# Designing a nanobody against plasmid stabilization protein

Target, plasmid stabilization protein: MTLPVEFSGAAEIDLEAIADYIGQGNPKRALSFTRELVARCKRIAIQPRAFPLRDEFGSGIGAAVHSSYLILYAERNDRLVIERIAQGARDLDGLNR

Starting nanobody, numbered sequentially along the chain: QVQLVESGGGSVQAGGSLRLSCAASGSISRILIMGWYRQAPGKQRELVAAIVSAGYADYADFVKGRFTISRDNAKNTVYLQMNSLKPEDTAVYYCKADGVGGRSRRLLEDYWGQGTQVTVSS

All structures and changes in binding described here are predictions, not measurements.

## 1. S53N

The binder's S53, in CDR2, only grazed the target's E16. With asparagine there, the variant ranked worse and was set aside. N53 lay against E16 and hydrogen-bonded to it, so the contacts did not explain the loss.

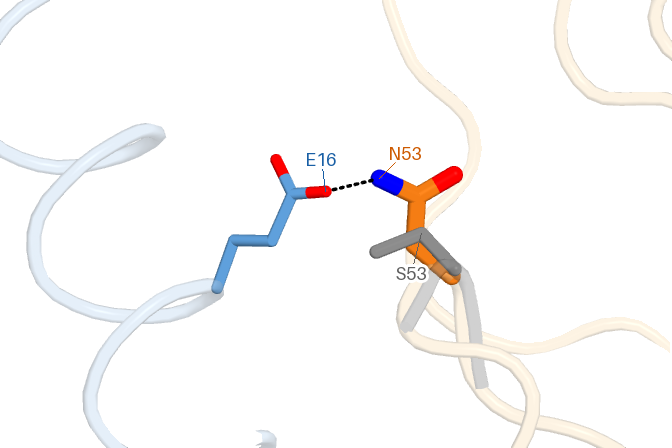
S53N beside target E16, with the old side chain gray, the new one orange and target residues blue. Only one of the repeated predictions is pictured each time, with dashes for its possible hydrogen bonds; a bond that most other predictions lack is treated as absent in the text.

## 2. L32F and R105P

In the binder, L32 of CDR1 touched target L15, while R105 of CDR3 sat near the like charge of target R79. The double swap was expected to enhance affinity greatly and became the working design.

F32 reached target F7, E12, L15 and E16, and P105 rested against target E6 and R79. The larger ring probably filled the space between strand and helix better, while proline removed a repulsion. Their separate shares were unknown.

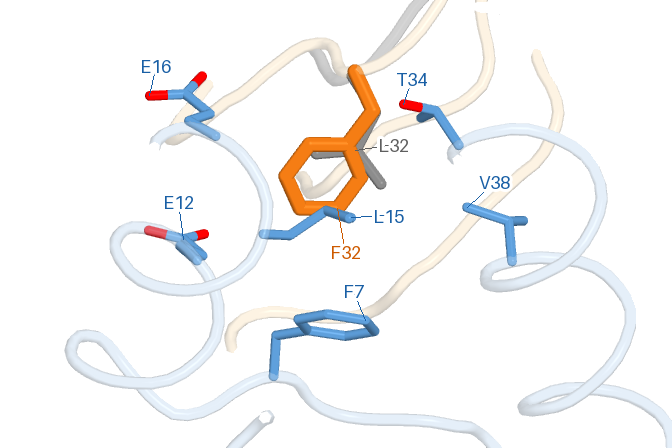
L32F among target F7, E12, L15 and E16.

## 3. R30L and R106F

Binder R30, in CDR1, touched target E12 and formed a salt bridge with E16. Binder R106, in CDR3, touched target F7 and G9, made a backbone hydrogen bond with F7 and paired with E12. Replacing both arginines gave a much poorer predicted binder.

The hydrophobic replacements still touched the target, but the salt bridges and backbone bond were gone. Greasy side chains probably suited this acidic patch poorly.

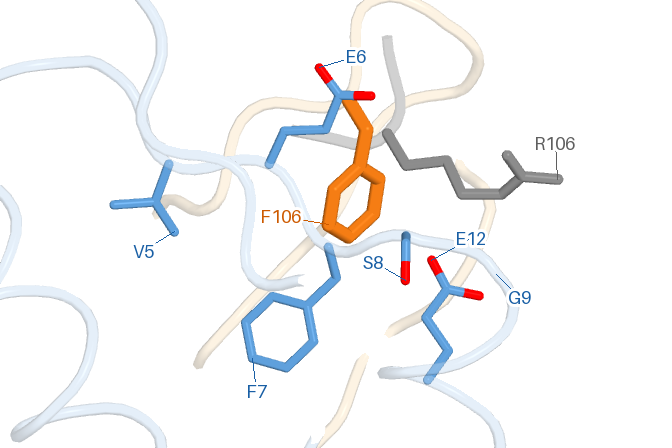
R106F near target E6, F7, G9 and E12.

## 4. R30K

This swap put another positive residue in place of binder R30, which lay against target E12 and E16. The variant ranked about the same, and the working design kept arginine. K30 lost touch with E12 but preserved the salt bridge to E16, suggesting that either basic side chain could serve.

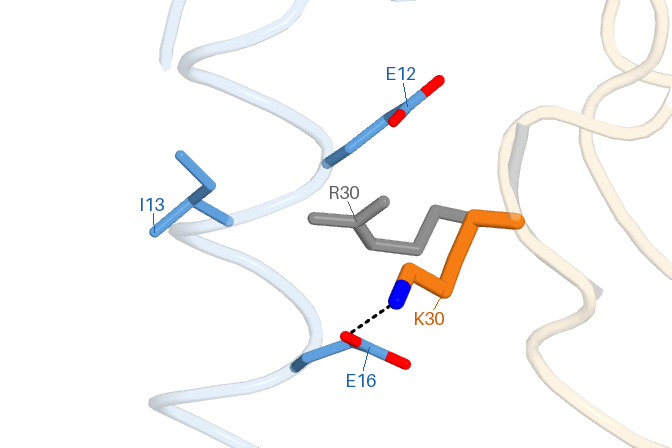
R30K near target E12, I13 and E16.

## 5. F32R and L108I

Binder F32 sat among target F7, E12, L15 and E16. Binder L108, in CDR3, made a backbone hydrogen bond with target V5 and touched V5, F7, V38 and K42. Together the swaps were expected to hurt badly.

No reliable binding arrangement emerged. A charge in the ring's partly hydrophobic site, or altered branching at 108, could have been responsible.

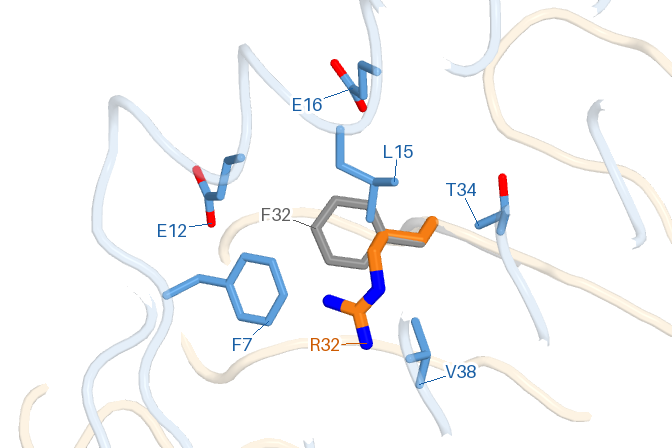
F32R overlaid on the earlier design's pose, near target F7, E12, L15 and E16.

## 6. Y56F and R106D

Binder Y56, in CDR2, covered target G23, P27 and A30, while binder R106 engaged target F7, G9 and E12. The variant was expected to be a weaker binder.

F56 retained the tyrosine's contacts, but D106 found no lasting partner, and binder V100 left target F7 and E12. This pointed toward position 106, though the swaps were not separated here.

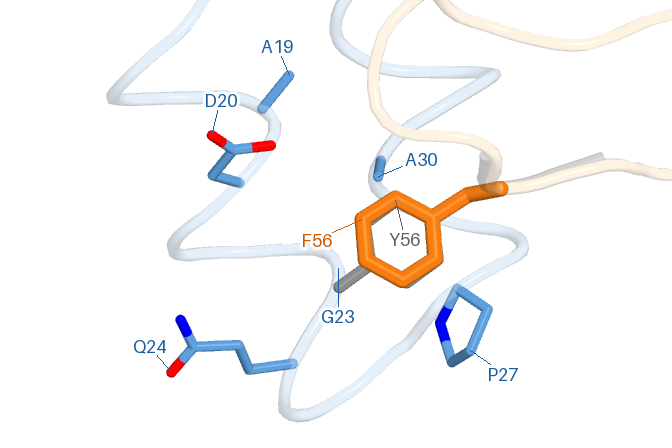
Y56F beside target G23, P27 and A30.

## 7. L108T

Threonine replaced binder L108, which had joined the target's strand at V5 and touched F7, V38 and K42. The swap was expected to reduce affinity.

T108 touched only target T2 and K42 and lost the backbone bond. The shorter, polar side chain probably could not anchor CDR3 on this hydrophobic patch.

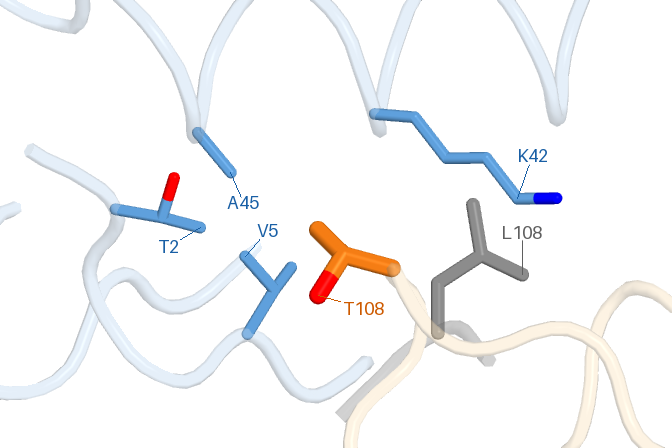
L108T near target T2, V5 and K42, with the old binder overlaid on the new pose.

## 8. R30Q and Y56S

Binder R30 paired with target E16, and binder Y56 spanned target G23, P27 and A30. With both swapped, the variant ranked far worse.

Q30 made a hydrogen bond to E16 in place of the salt bridge, and S56 reached only P27. Lost charge and lost surface coverage were both plausible causes.

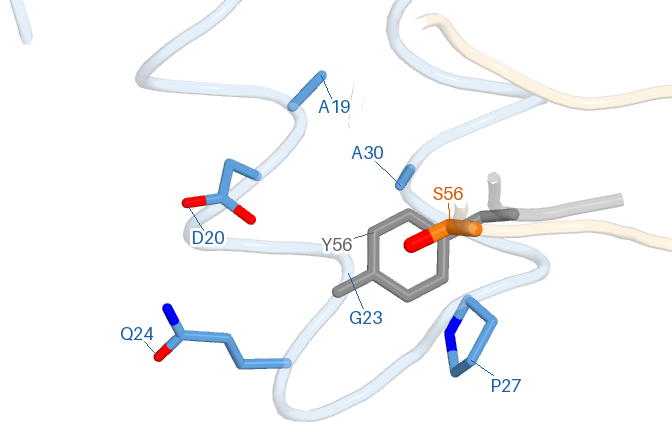
Y56S near target G23, P27 and A30.

## 9. R106D and L107G

These neighbours in the binder's CDR3 lay along the target's strand, R106 at F7 and L107 at E6. The result was a poorer predicted binder.

D106 merely brushed target P4, and G107 skimmed P4, V5 and R79. With the backbone bond to F7 gone, the loop had apparently loosened its hold.

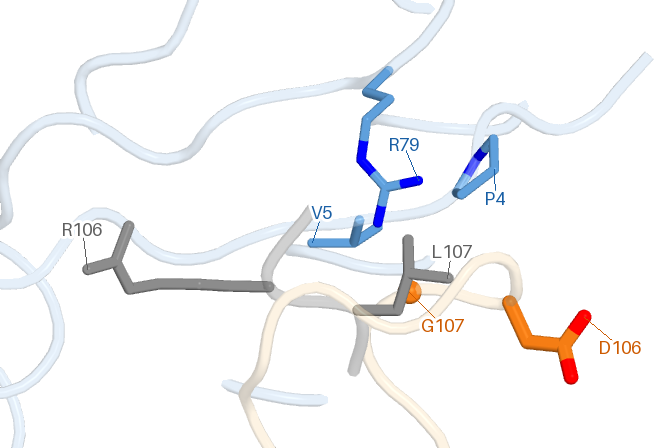
R106D and L107G near target P4, V5 and R79, with the old binder overlaid on the new pose.

## 10. I33D and A54Y

Binder I33, in CDR1, touched target T34 and R35, and binder A54, in CDR2, touched target D20. The pair was expected to reduce affinity sharply.

The complex could not be modelled with confidence. Burying an aspartate or crowding a tyrosine against the target's helix might each have disrupted it.

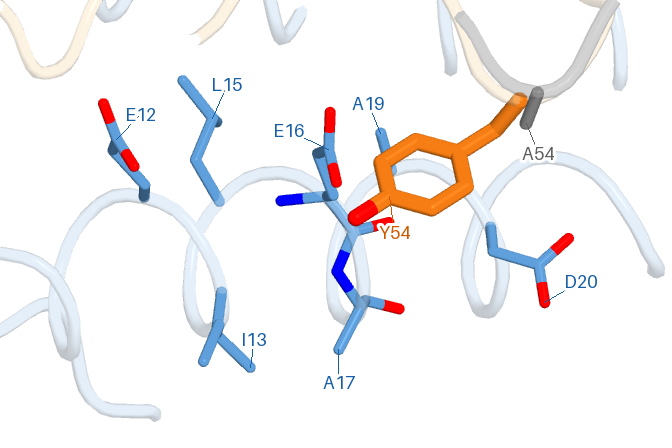
A54Y overlaid on the earlier design's pose, near target E16, A19 and D20.

## 11. I51V and V100R

Binder I51, in CDR2, had only marginal contact with target L31, whereas binder V100, in CDR3, rested on target F7 and E12. This variant was expected to be a much weaker binder.

Its placement on the target was uncertain. A long, charged residue beside F7 seemed the likelier problem, but neither swap was tested alone.

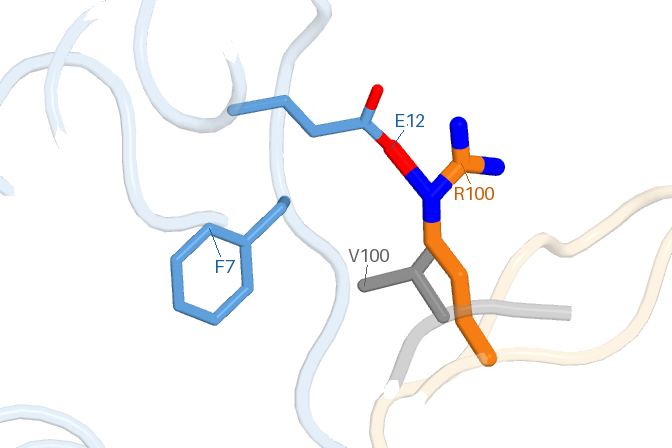
V100R near target F7 and E12.

## 12. R106D

Aspartate was now tried alone in place of binder R106, the partner of target F7, G9 and E12. It ranked worse.

D106 shifted to target P4 and hydrogen-bonded to the backbone of V5, while binder V100 and P105 lost contacts with the target. CDR3 appeared to have slipped along the strand. This swap alone could account for the losses in variants 6 and 9.

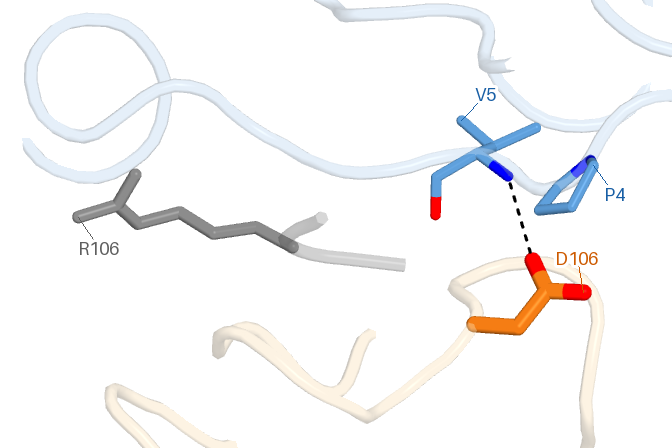
R106D near target P4 and V5, with the old binder overlaid on the new pose.

## 13. R30G and R106S

Small residues replaced binder R30 and R106, which formed salt bridges with target E16 and E12, respectively. The swaps were expected to hurt considerably.

G30 scarcely reached target E12, and S106 only brushed target V5. Both probably lacked the length and charge to engage the acidic helix.

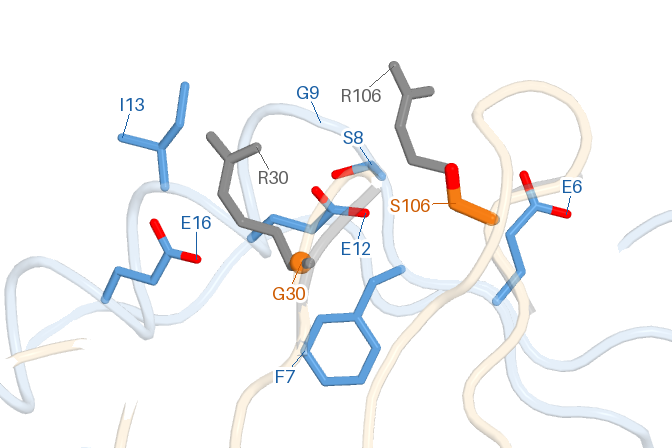
R106S and R30G near target F7, G9, E12 and E16.

## 14. R106G

Glycine removed the side chain of binder R106, which had stretched past target F7 and G9 to E12. The variant was a far poorer predicted binder.

G106 hardly met the target, and binder V100 left target F7 and E12. The backbone bond to F7 also vanished, suggesting that the arginine side chain had helped hold the backbone in place.

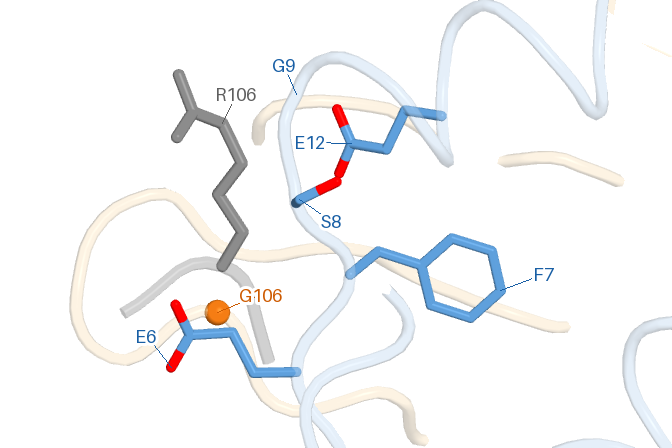
R106G near target F7, G9 and E12.

## 15. I33L

Binder I33, which lay against target T34 and R35, was swapped for its isomer. Predicted affinity was essentially unchanged, and isoleucine stayed. L33 kept R35 and exchanged T34 for target L31, so this helix face seemed to accept either hydrophobic shape.

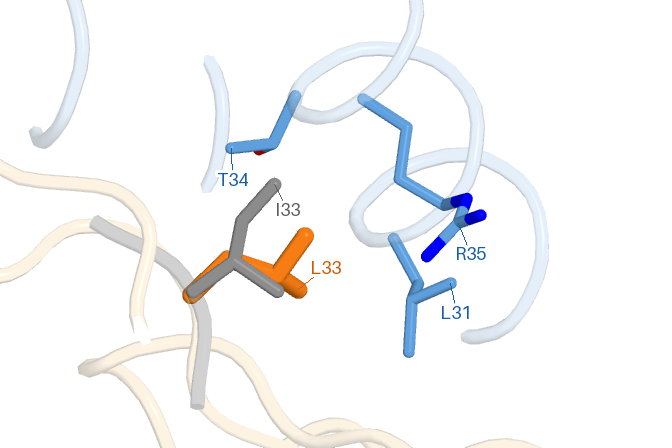
I33L beside target L31, T34 and R35.

## 16. R106K

Lysine kept the positive charge of binder R106, which contacted target F7, G9 and E12. The variant ranked far worse.

K106 touched only target E6, with neither the salt bridge nor the backbone bond. Charge alone was evidently insufficient, and arginine's reach and flat guanidinium group probably mattered. The contacts did not explain why aspartate had cost less.

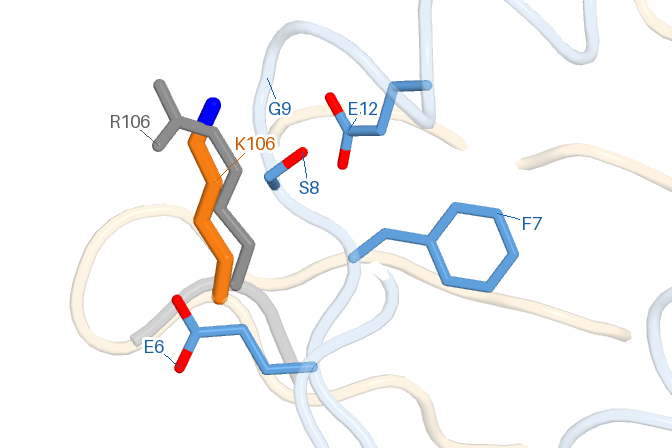
R106K near target E6, F7, G9 and E12.

## 17. F32S

Serine replaced binder F32, the ring nestled among target F7, E12, L15 and E16. The swap was expected to reduce affinity substantially.

S32 made no persistent contact. Binder I31 took up contacts with target F7, E12 and L15 but did not compensate, supporting the inference that position 32 needed hydrophobic bulk.

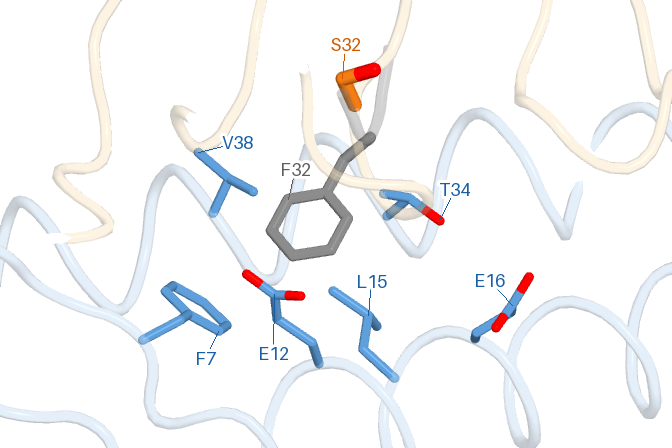
F32S among target F7, E12, L15 and E16.

## 18. G99A

Binder G99, in CDR3, had no stable contact with the target. Alanine there was expected to help, and this variant became the working design.

A99 made no lasting contact either. Elsewhere, binder R30 gained a salt bridge to target E12, framework Y37 hydrogen-bonded to target R35, and binder L107 reached target P4, while binder L108 left target V38. Alanine may have acted indirectly by restricting the loop's flexibility.

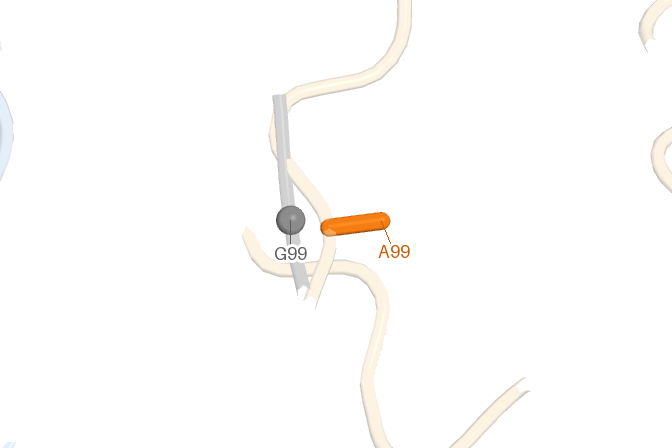
G99A, with no target residue close enough to be drawn.

## 19. Y56I and D58Q

In the binder's CDR2, Y56 covered target G23, P27 and A30, and D58 touched target K28. The variant was expected to be a far weaker binder and was not kept.

I56 lost P27, and Q58 contacted target L31 instead of K28. Losing either the flat ring or the negative charge beside the lysine could have contributed.

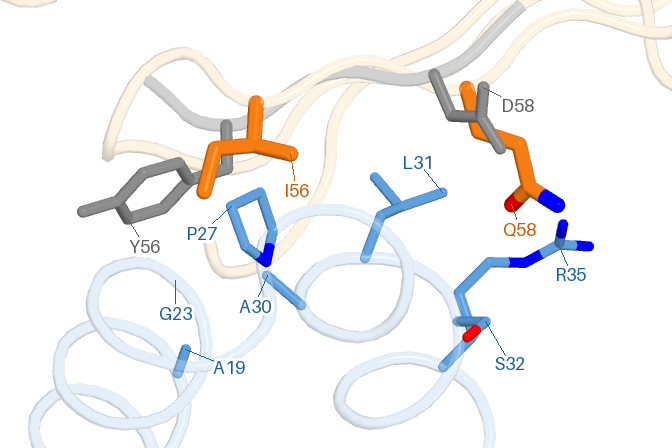
Y56I and D58Q near target G23, P27, A30 and L31.

## The final design

The best design was variant 18, carrying L32F, R105P and G99A. It ranked far better than the starting nanobody, and its interface was modelled with confidence.

Final sequence: QVQLVESGGGSVQAGGSLRLSCAASGSISRIFIMGWYRQAPGKQRELVAAIVSAGYADYADFVKGRFTISRDNAKNTVYLQMNSLKPEDTAVYYCKADAVGGRSPRLLEDYWGQGTQVTVSS

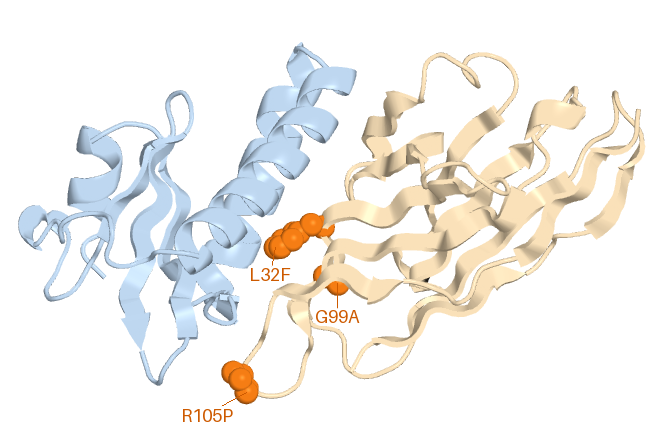
The final complex, with the target pale blue, the binder pale orange and side chains that differ from the start as orange spheres.

## What the target wants

The predictions favored a binder that engaged both the target's strand and its helices. Along the strand, binder R106 and L108 made backbone bonds with target F7 and V5. Position 106 needed arginine over every alternative tried, although its salt bridge was absent from the final model, and 108 preferred leucine to threonine. Nearby, the favored loop carried alanine at 99, valine at 100 and an uncharged proline at 105, beside target R79.

On the helices, the predictions favored a large hydrophobic residue at binder position 32, arginine or lysine at 30 facing target E12 and E16, and isoleucine or leucine at 33. An aromatic ring at 56 also seemed useful, though that evidence came only from double swaps. Binder D98 and D110 complemented target K42 but were never varied.

The changes to avoid were small polar residues at 32 or 108, replacement of R106 and asparagine at 53. Charges at 32, 33 or 100 were also suspect, although each was tried only alongside another swap.